# A nanobody meets ApaG, step by step

Our target is ApaG from Flavobacteriales, annotated as a Co2+/Mg2+ efflux protein.

Target sequence: MESAITSGVKVTVNTRYMQEQSEPGKGAFLFAYDVFITNNNLYPVQLLSRHWIIYDSLFPKREIRGEGVVGEKPIIEPGETFRYQSFCDLHSSIGWMQGEYLFRVDGNQQLLEVTIPKFELMLPEQMN

Starting nanobody: QVQLQESGGGLVQAGGSLRLSCAASGRTLSGYTMGWFRQAPGKEREFVAAIFVNGVLTYDADSVKGRFAISRDNAKNTVYLQMNSLKPEDTAVYYCAATDDPGNAASAKSYEYWGQGTQVTVSS

Computed backbone of the complex, before any changes:
């Protein structure tokens, strides 16, 4: 579990290896990540876009830019937490992700670039 | 940005086979999770199959498991749906879709880009 706070917005990420949906013998490793975004400001913020950098240890990095998350551009009220889950597949059993979200302060045109903390994607220790 | 075009639909007798293709233009599919959905008249759009970025990991709806197989060929920028042992209940418009944020690969809401669909009709 990794966390970062930027401009009063806290981003927390938790990961899981999806053993049943992975095929290690074919170089396919699936990870779920749960994201929790808490707005500690006194004003609402709206998530507009995401930027991810995915490091697959034996392969070239991947970069993703897109609007919203999982088809949504949530407005997060003061003190509230928005949660979503998504998936990342790797060719290696280890890698990591990092990035940022772009938020807009509700009620004006101010933009906030909010850090997504670096988090590792790896198999659980002691698979035996 | 990503434009998707389905082909390969048509009329087929029950028990027959068809292969659907979904060609992409505008961008390569190599960074996208791809899905097939279908919609019969008067029914909700239904998940059929998905294939993740690595081209190995797939997920199939229970109603088509063992009969349909999704695959991809990134060199041709194309996704396929091989449909075997077709039944009249498989009659629908089939849609290809793409996402780089799958969330739930079986959920239509996760997909950002959609084709216009191709009709598959299975006669008894």
């Amino acid at each position: 579990m990794e966390s970062a706070i930027t401009s009063g917005v806290k981003v927390t990420v938790n990961t899981r290896y999806m053993q049943e949906q992975s095929e290690p013998g074919k170089g396919a490793f699936l990870f779920a990540y749960d994201v929790f975004i808490t707005n500690n400001n006194l004003y609402p913020v709206q998530l507009l876009s995401r930027h991810w950098i995915i490091y697959d240890s034996l392969f070239p990095k991947r970069e993703i830019r897109g609007e919203g998350v999982v088809g949504e551009k949530p407005i997060i009220e003061p003190g509230e937490t928005f949660r979503y889950q998504s998936f990342c597949d790797l060719h290696s059993s280890i890698g990591w992700m990092q990035g940022e979200y772009l938020f807009r302060v509700d009620g004006n045109q101010q933009l906030l670039e909010v850090t997504i903390p670096k988090f590792e994607l790896m198999l659980p220790e002691q698979m035996n | 940005q990503v434009q998707l075009q389905e082909s390969g639909g048509g009329l087929v007798q029950a028990g027959g086979s068809l292969r659907l293709s979904c060609a992409a233009s505008g961008r390569t599919l190599s960074g996208y999770t791809m899905g097939w959905f279908r919609q019969a008249p008067g029914k909700e759009r239904e998940f059929v199959a998905a294939i993740f970025v690595n081209g190995v990991l797939t997920y199939d709806a229970d109603s088509v498991k063992g009969r349909f197989a999704i695959s991809r060929d990134n060199a041709k920028n194309t996704v396929y749906l091989q449909m075997n042992s077709l039944k009249p209940e498989d009659t629908a418009v089939y849609y290809c879709a793409a996402t780089d944020d799958p969330g739930n690969a079986a959920s239509a809401k996760s997909y950002e880009y959609w084709g216009q669909g191709t009709q598959v009709t299975v006669s008894s």

The site is a patch of strands and loops carrying both charged and hydrophobic side chains. The nanobody initially meets it with two binding loops, CDR2 and CDR3. Numbering is sequential along each chain, not an antibody scheme.

All structures and binding effects here come from computation, not measurement. Each step makes substitutions in the best design so far, the incumbent, and is judged against it.

## Step 1

Problem: Would D101R, in CDR3, hurt the binder's grip?

Solution: Yes, predicted binding weakens sharply. The binder's Asp101 forms a salt bridge with target Arg50 and hydrogen bonds to Ser86 and the Val70 backbone. With arginine, no reliable pose emerges, plausibly because two positive charges would meet.

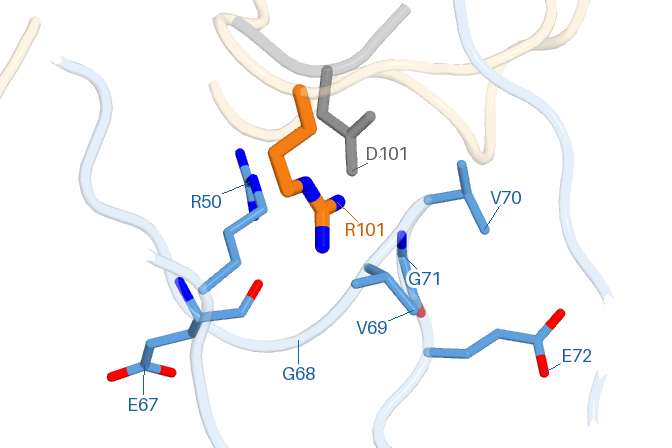
D101R laid onto the earlier pose near Arg50 and Val70, with the old side chain gray, the new orange and target residues blue. These views use one predicted model apiece and draw its polar contacts as dashes; the text goes by what most predictions agree on, which may be fewer bonds.

## Step 2

Problem: In the model, does N54T, in CDR2, tighten or loosen the complex?

Solution: It tightens the modelled complex greatly and becomes the incumbent. Threonine keeps asparagine's hydrogen bonds and packing with target Asp89, while also touching Leu90 and His91. Elsewhere, binder Val53 reaches target Arg62, and binder Gly103 loses its backbone hydrogen bond to Ser86. Threonine's hydroxyl and methyl probably suit a spot that rewards both bonding and packing.

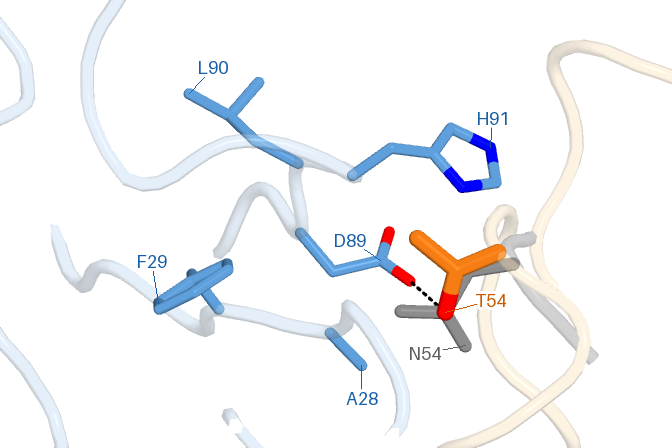
N54T beside target Asp89, Leu90 and His91.

## Step 3

Problem: Suppose we drop D101W from the panel. Would we miss a better binder?

Solution: No, predicted binding declines steeply. Tryptophan rests against target Val70 but gives up aspartate's salt bridge and hydrogen bonds. A big ring seems a poor substitute for that polar network.

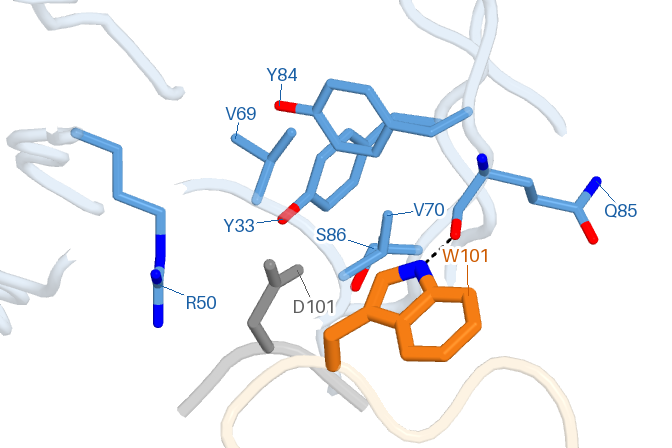
D101W near target Arg50, Val70 and Ser86.

## Step 4

Problem: Does V53I, in CDR2, hold the target more firmly than the incumbent does?

Solution: No, less firmly, the model says. Both residues lie against target Arg62 and bond through their backbone to Asp89, so the contacts do not explain the decline.

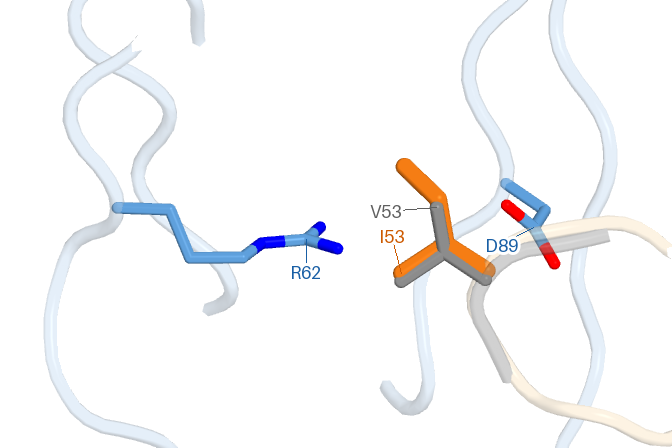
V53I with target Arg62 and Asp89.

## Step 5

Problem: Would G103P, in CDR3, cost the binder some grip?

Solution: Yes, a great deal by prediction. Glycine only grazes target Val70, Gln85, Ser86 and Phe87; proline grazes just the last two. Binder Asp101 also loses its packing against Val69 and Val70, suggesting that the rigid ring disturbs the loop.

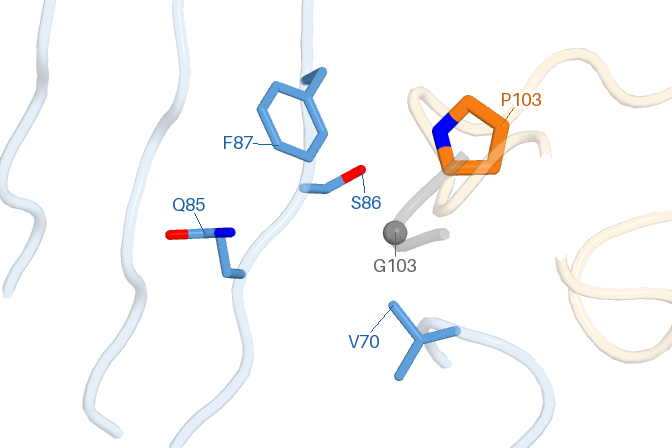
G103P near target Val70, Ser86 and Phe87.

## Step 6

Problem: Do F52S and T54K, together in CDR2, tighten or loosen the complex?

Solution: They loosen the modelled complex severely, leaving no trustworthy pose. In the incumbent, Phe52 sits against target Leu30 and Asp89, and Thr54 bonds to Asp89. Losing the ring, the threonine or both could be responsible.

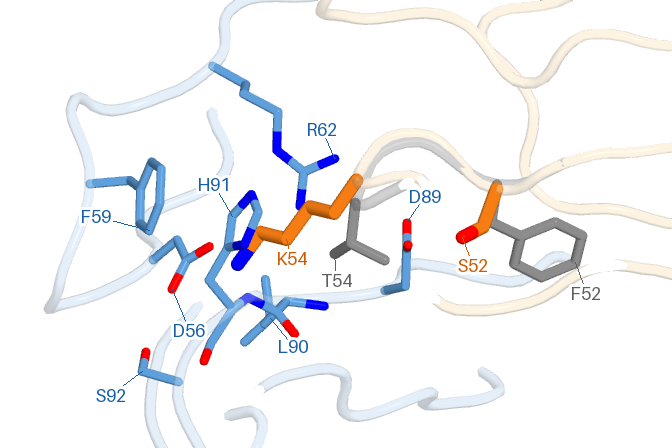
F52S and T54K laid onto the earlier pose near target Asp89, Leu90 and His91.

## Step 7

Problem: Would skipping T54G mean missing a better binder?

Solution: No, expected binding falls sharply. Glycine retains the backbone hydrogen bond to target Asp89 but loses the other bond and the packing against Asp89, Leu90 and His91. Threonine's side chain evidently matters.

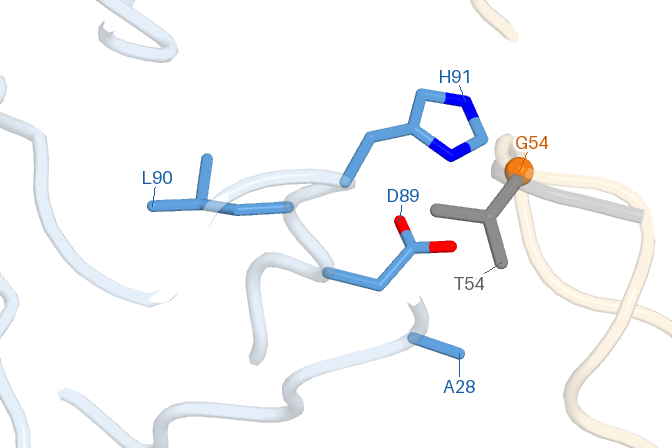
T54G beside target Asp89, Leu90 and His91.

## Step 8

Problem: Is the target held more firmly with V56G, in CDR2?

Solution: No, the predicted hold is weaker. Valine nestles against target Glu23, Lys26 and Ala28, which glycine merely brushes. Even charged residues offer hydrocarbon surface, and valine probably profits from covering it.

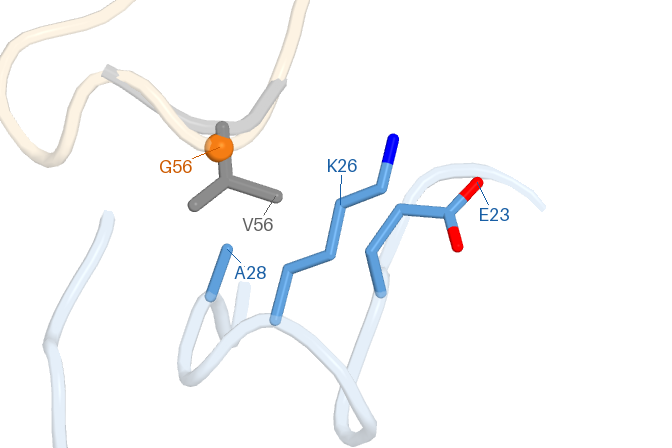
V56G facing target Glu23, Lys26 and Ala28.

## Step 9

Problem: Would D100T, in CDR3, hurt the binder's grip?

Solution: No, it improves predicted binding, and we carry it forward. Aspartate's salt bridge with target Arg50 becomes a hydrogen bond, while contact with Ile64 persists. With binder Asp101 already pairing with Arg50, a neutral group may be easier to bury beside hydrophobic Ile64.

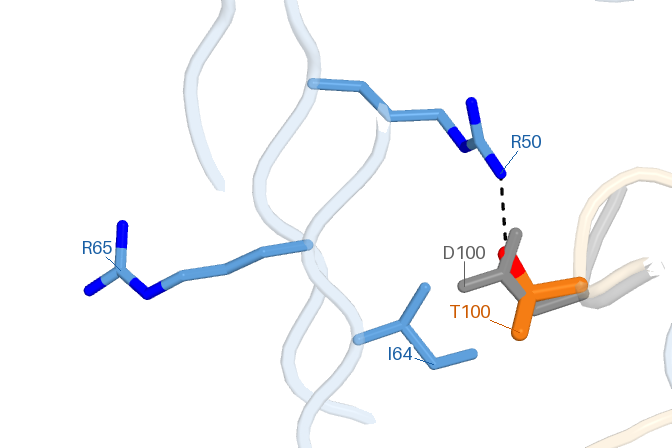
D100T with target Arg50 and Ile64.

## Step 10

Problem: Does D101V tighten or loosen the complex?

Solution: It loosens the computed complex considerably. Valine touches target Arg50 but cannot reproduce aspartate's salt bridge or its hydrogen bonds to Val70 and Ser86. Similar size is apparently not enough.

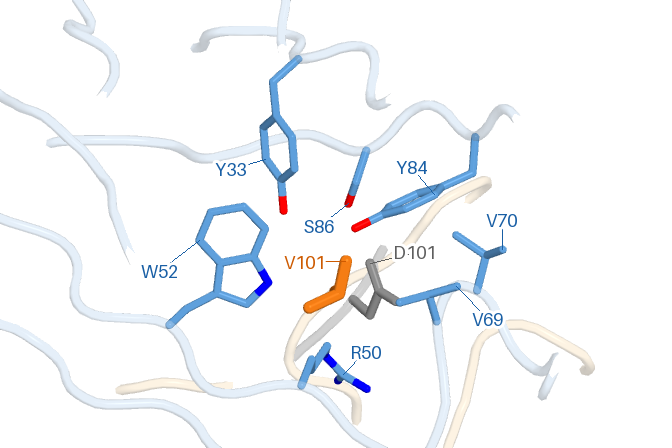
D101V near target Arg50, Val70 and Ser86.

## Step 11

Problem: If we set D101S aside, do we overlook a better binder?

Solution: No, predicted binding is far weaker. Serine still touches target Val70 and bonds to its backbone, but loses Arg50, Val69 and Ser86. One hydroxyl, it seems, cannot do the several jobs of a carboxylate.

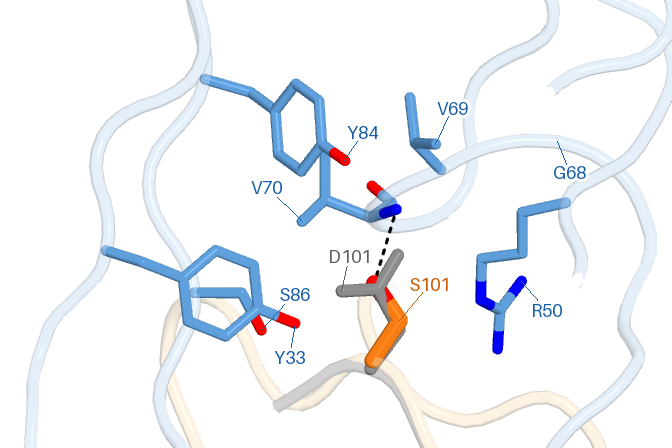
D101S near target Arg50, Val70 and Ser86.

## Step 12

Problem: Do F52E and T54R together leave the target more firmly bound?

Solution: No, much less firmly in the model, which finds no dependable pose. Charges replace both Phe52, which lay against target Leu30, Phe87 and Asp89, and Thr54. Glutamate might repel Asp89, or arginine might not fit; the pair cannot tell us which.

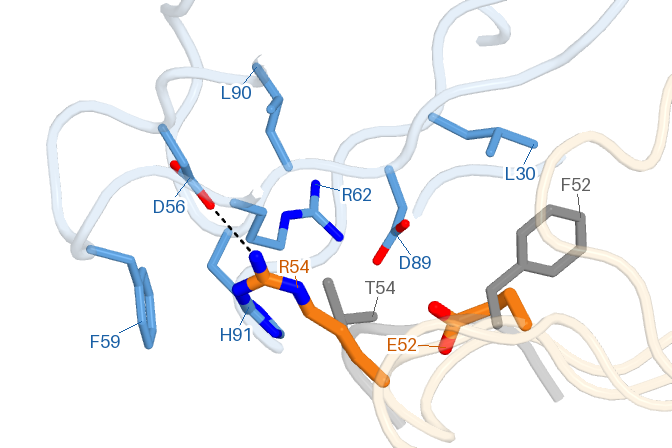
F52E and T54R near target Leu30, Asp89 and His91.

## Step 13

Problem: Would G103I weaken the binder's grip?

Solution: Yes, the predicted loss is large. Isoleucine packs against target Val70, which glycine only skimmed, but binder Asp101 loses contact with Val69. The added bulk may unsettle this important neighbour.

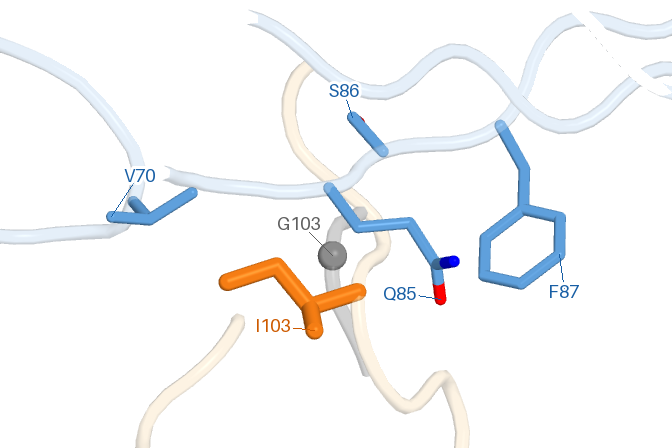
G103I near target Val70, Ser86 and Phe87.

## Step 14

Problem: Do T54N and T100I, combined, tighten or loosen the complex?

Solution: They loosen the modelled complex drastically, and no convincing pose results. The first undoes Step 2; the second removes the hydroxyl that can bond to target Arg50. Both could contribute, and isoleucine's own effect is not isolated.

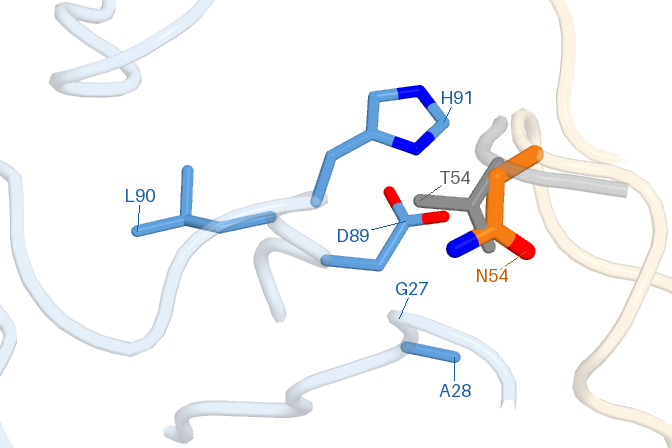
T54N near target Asp89, Leu90 and His91.

## Step 15

Problem: Would leaving out G103E deprive us of a better binder?

Solution: No, predicted binding declines, though less than with proline or isoleucine. Glutamate adds packing against target Val70 but finds no polar partner. Perhaps the loop needs glycine's small size or backbone freedom.

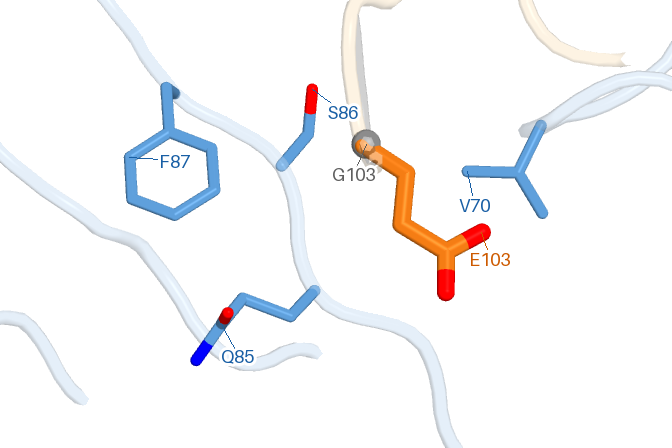
G103E near target Val70, Gln85 and Ser86.

## Step 16

Problem: Do G31N, in CDR1, and T100S, in CDR3, secure the target more firmly?

Solution: Yes, the predicted hold is firmer, and both are kept. Gly31 had no consistent contact, whereas asparagine lies against target Arg62 and hydrogen bonds to the Glu63 backbone. Serine preserves threonine's contacts with Arg50 and Ile64. The new CDR1 foothold is a plausible explanation, but neither substitution is tested alone.

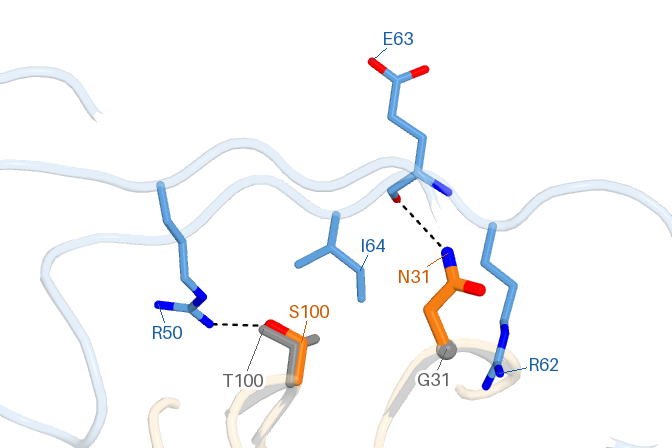
G31N and T100S with target Arg50, Arg62, Glu63 and Ile64.

## What ApaG asks of a binder

The overall best design carries G31N, N54T and D100S. It has a confidently modelled interface and is predicted to bind far better than the starting nanobody.

Final sequence: QVQLQESGGGLVQAGGSLRLSCAASGRTLSNYTMGWFRQAPGKEREFVAAIFVTGVLTYDADSVKGRFAISRDNAKNTVYLQMNSLKPEDTAVYYCAATSDPGNAASAKSYEYWGQGTQVTVSS

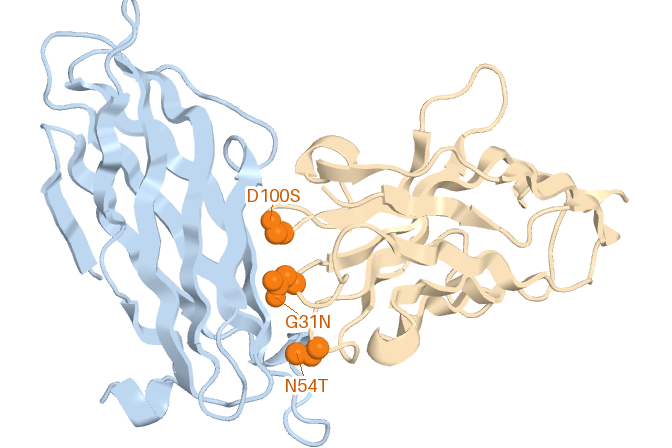
The final complex, with the target pale blue, the binder pale orange and side chains changed from the start as orange spheres.

Around target Arg50, the predictions favor aspartate at binder position 101, where one carboxylate serves Arg50, Val70 and Ser86. They favor a small hydroxyl-bearing residue at 100 and glycine at 103. Binder Glu112 also pairs with Arg50, and Lys109 with target Glu72, though neither is varied here.

Around target Asp89, they favor threonine at binder position 54 and valine over isoleucine at 53. Binder Phe52, Val56 and Leu57 supply hydrophobic packing across target Leu30 and the loop holding Glu23 and Ala28, although only Val56 is tested alone. Asparagine at 31, alongside serine at 100, extends the interface to target Arg62 and Glu63.

What should we avoid? The predictions argue against replacing Asp101, adding a side chain at 103, trimming 54 or 56 to glycine, and exchanging Phe52 and Thr54 together for polar or charged residues.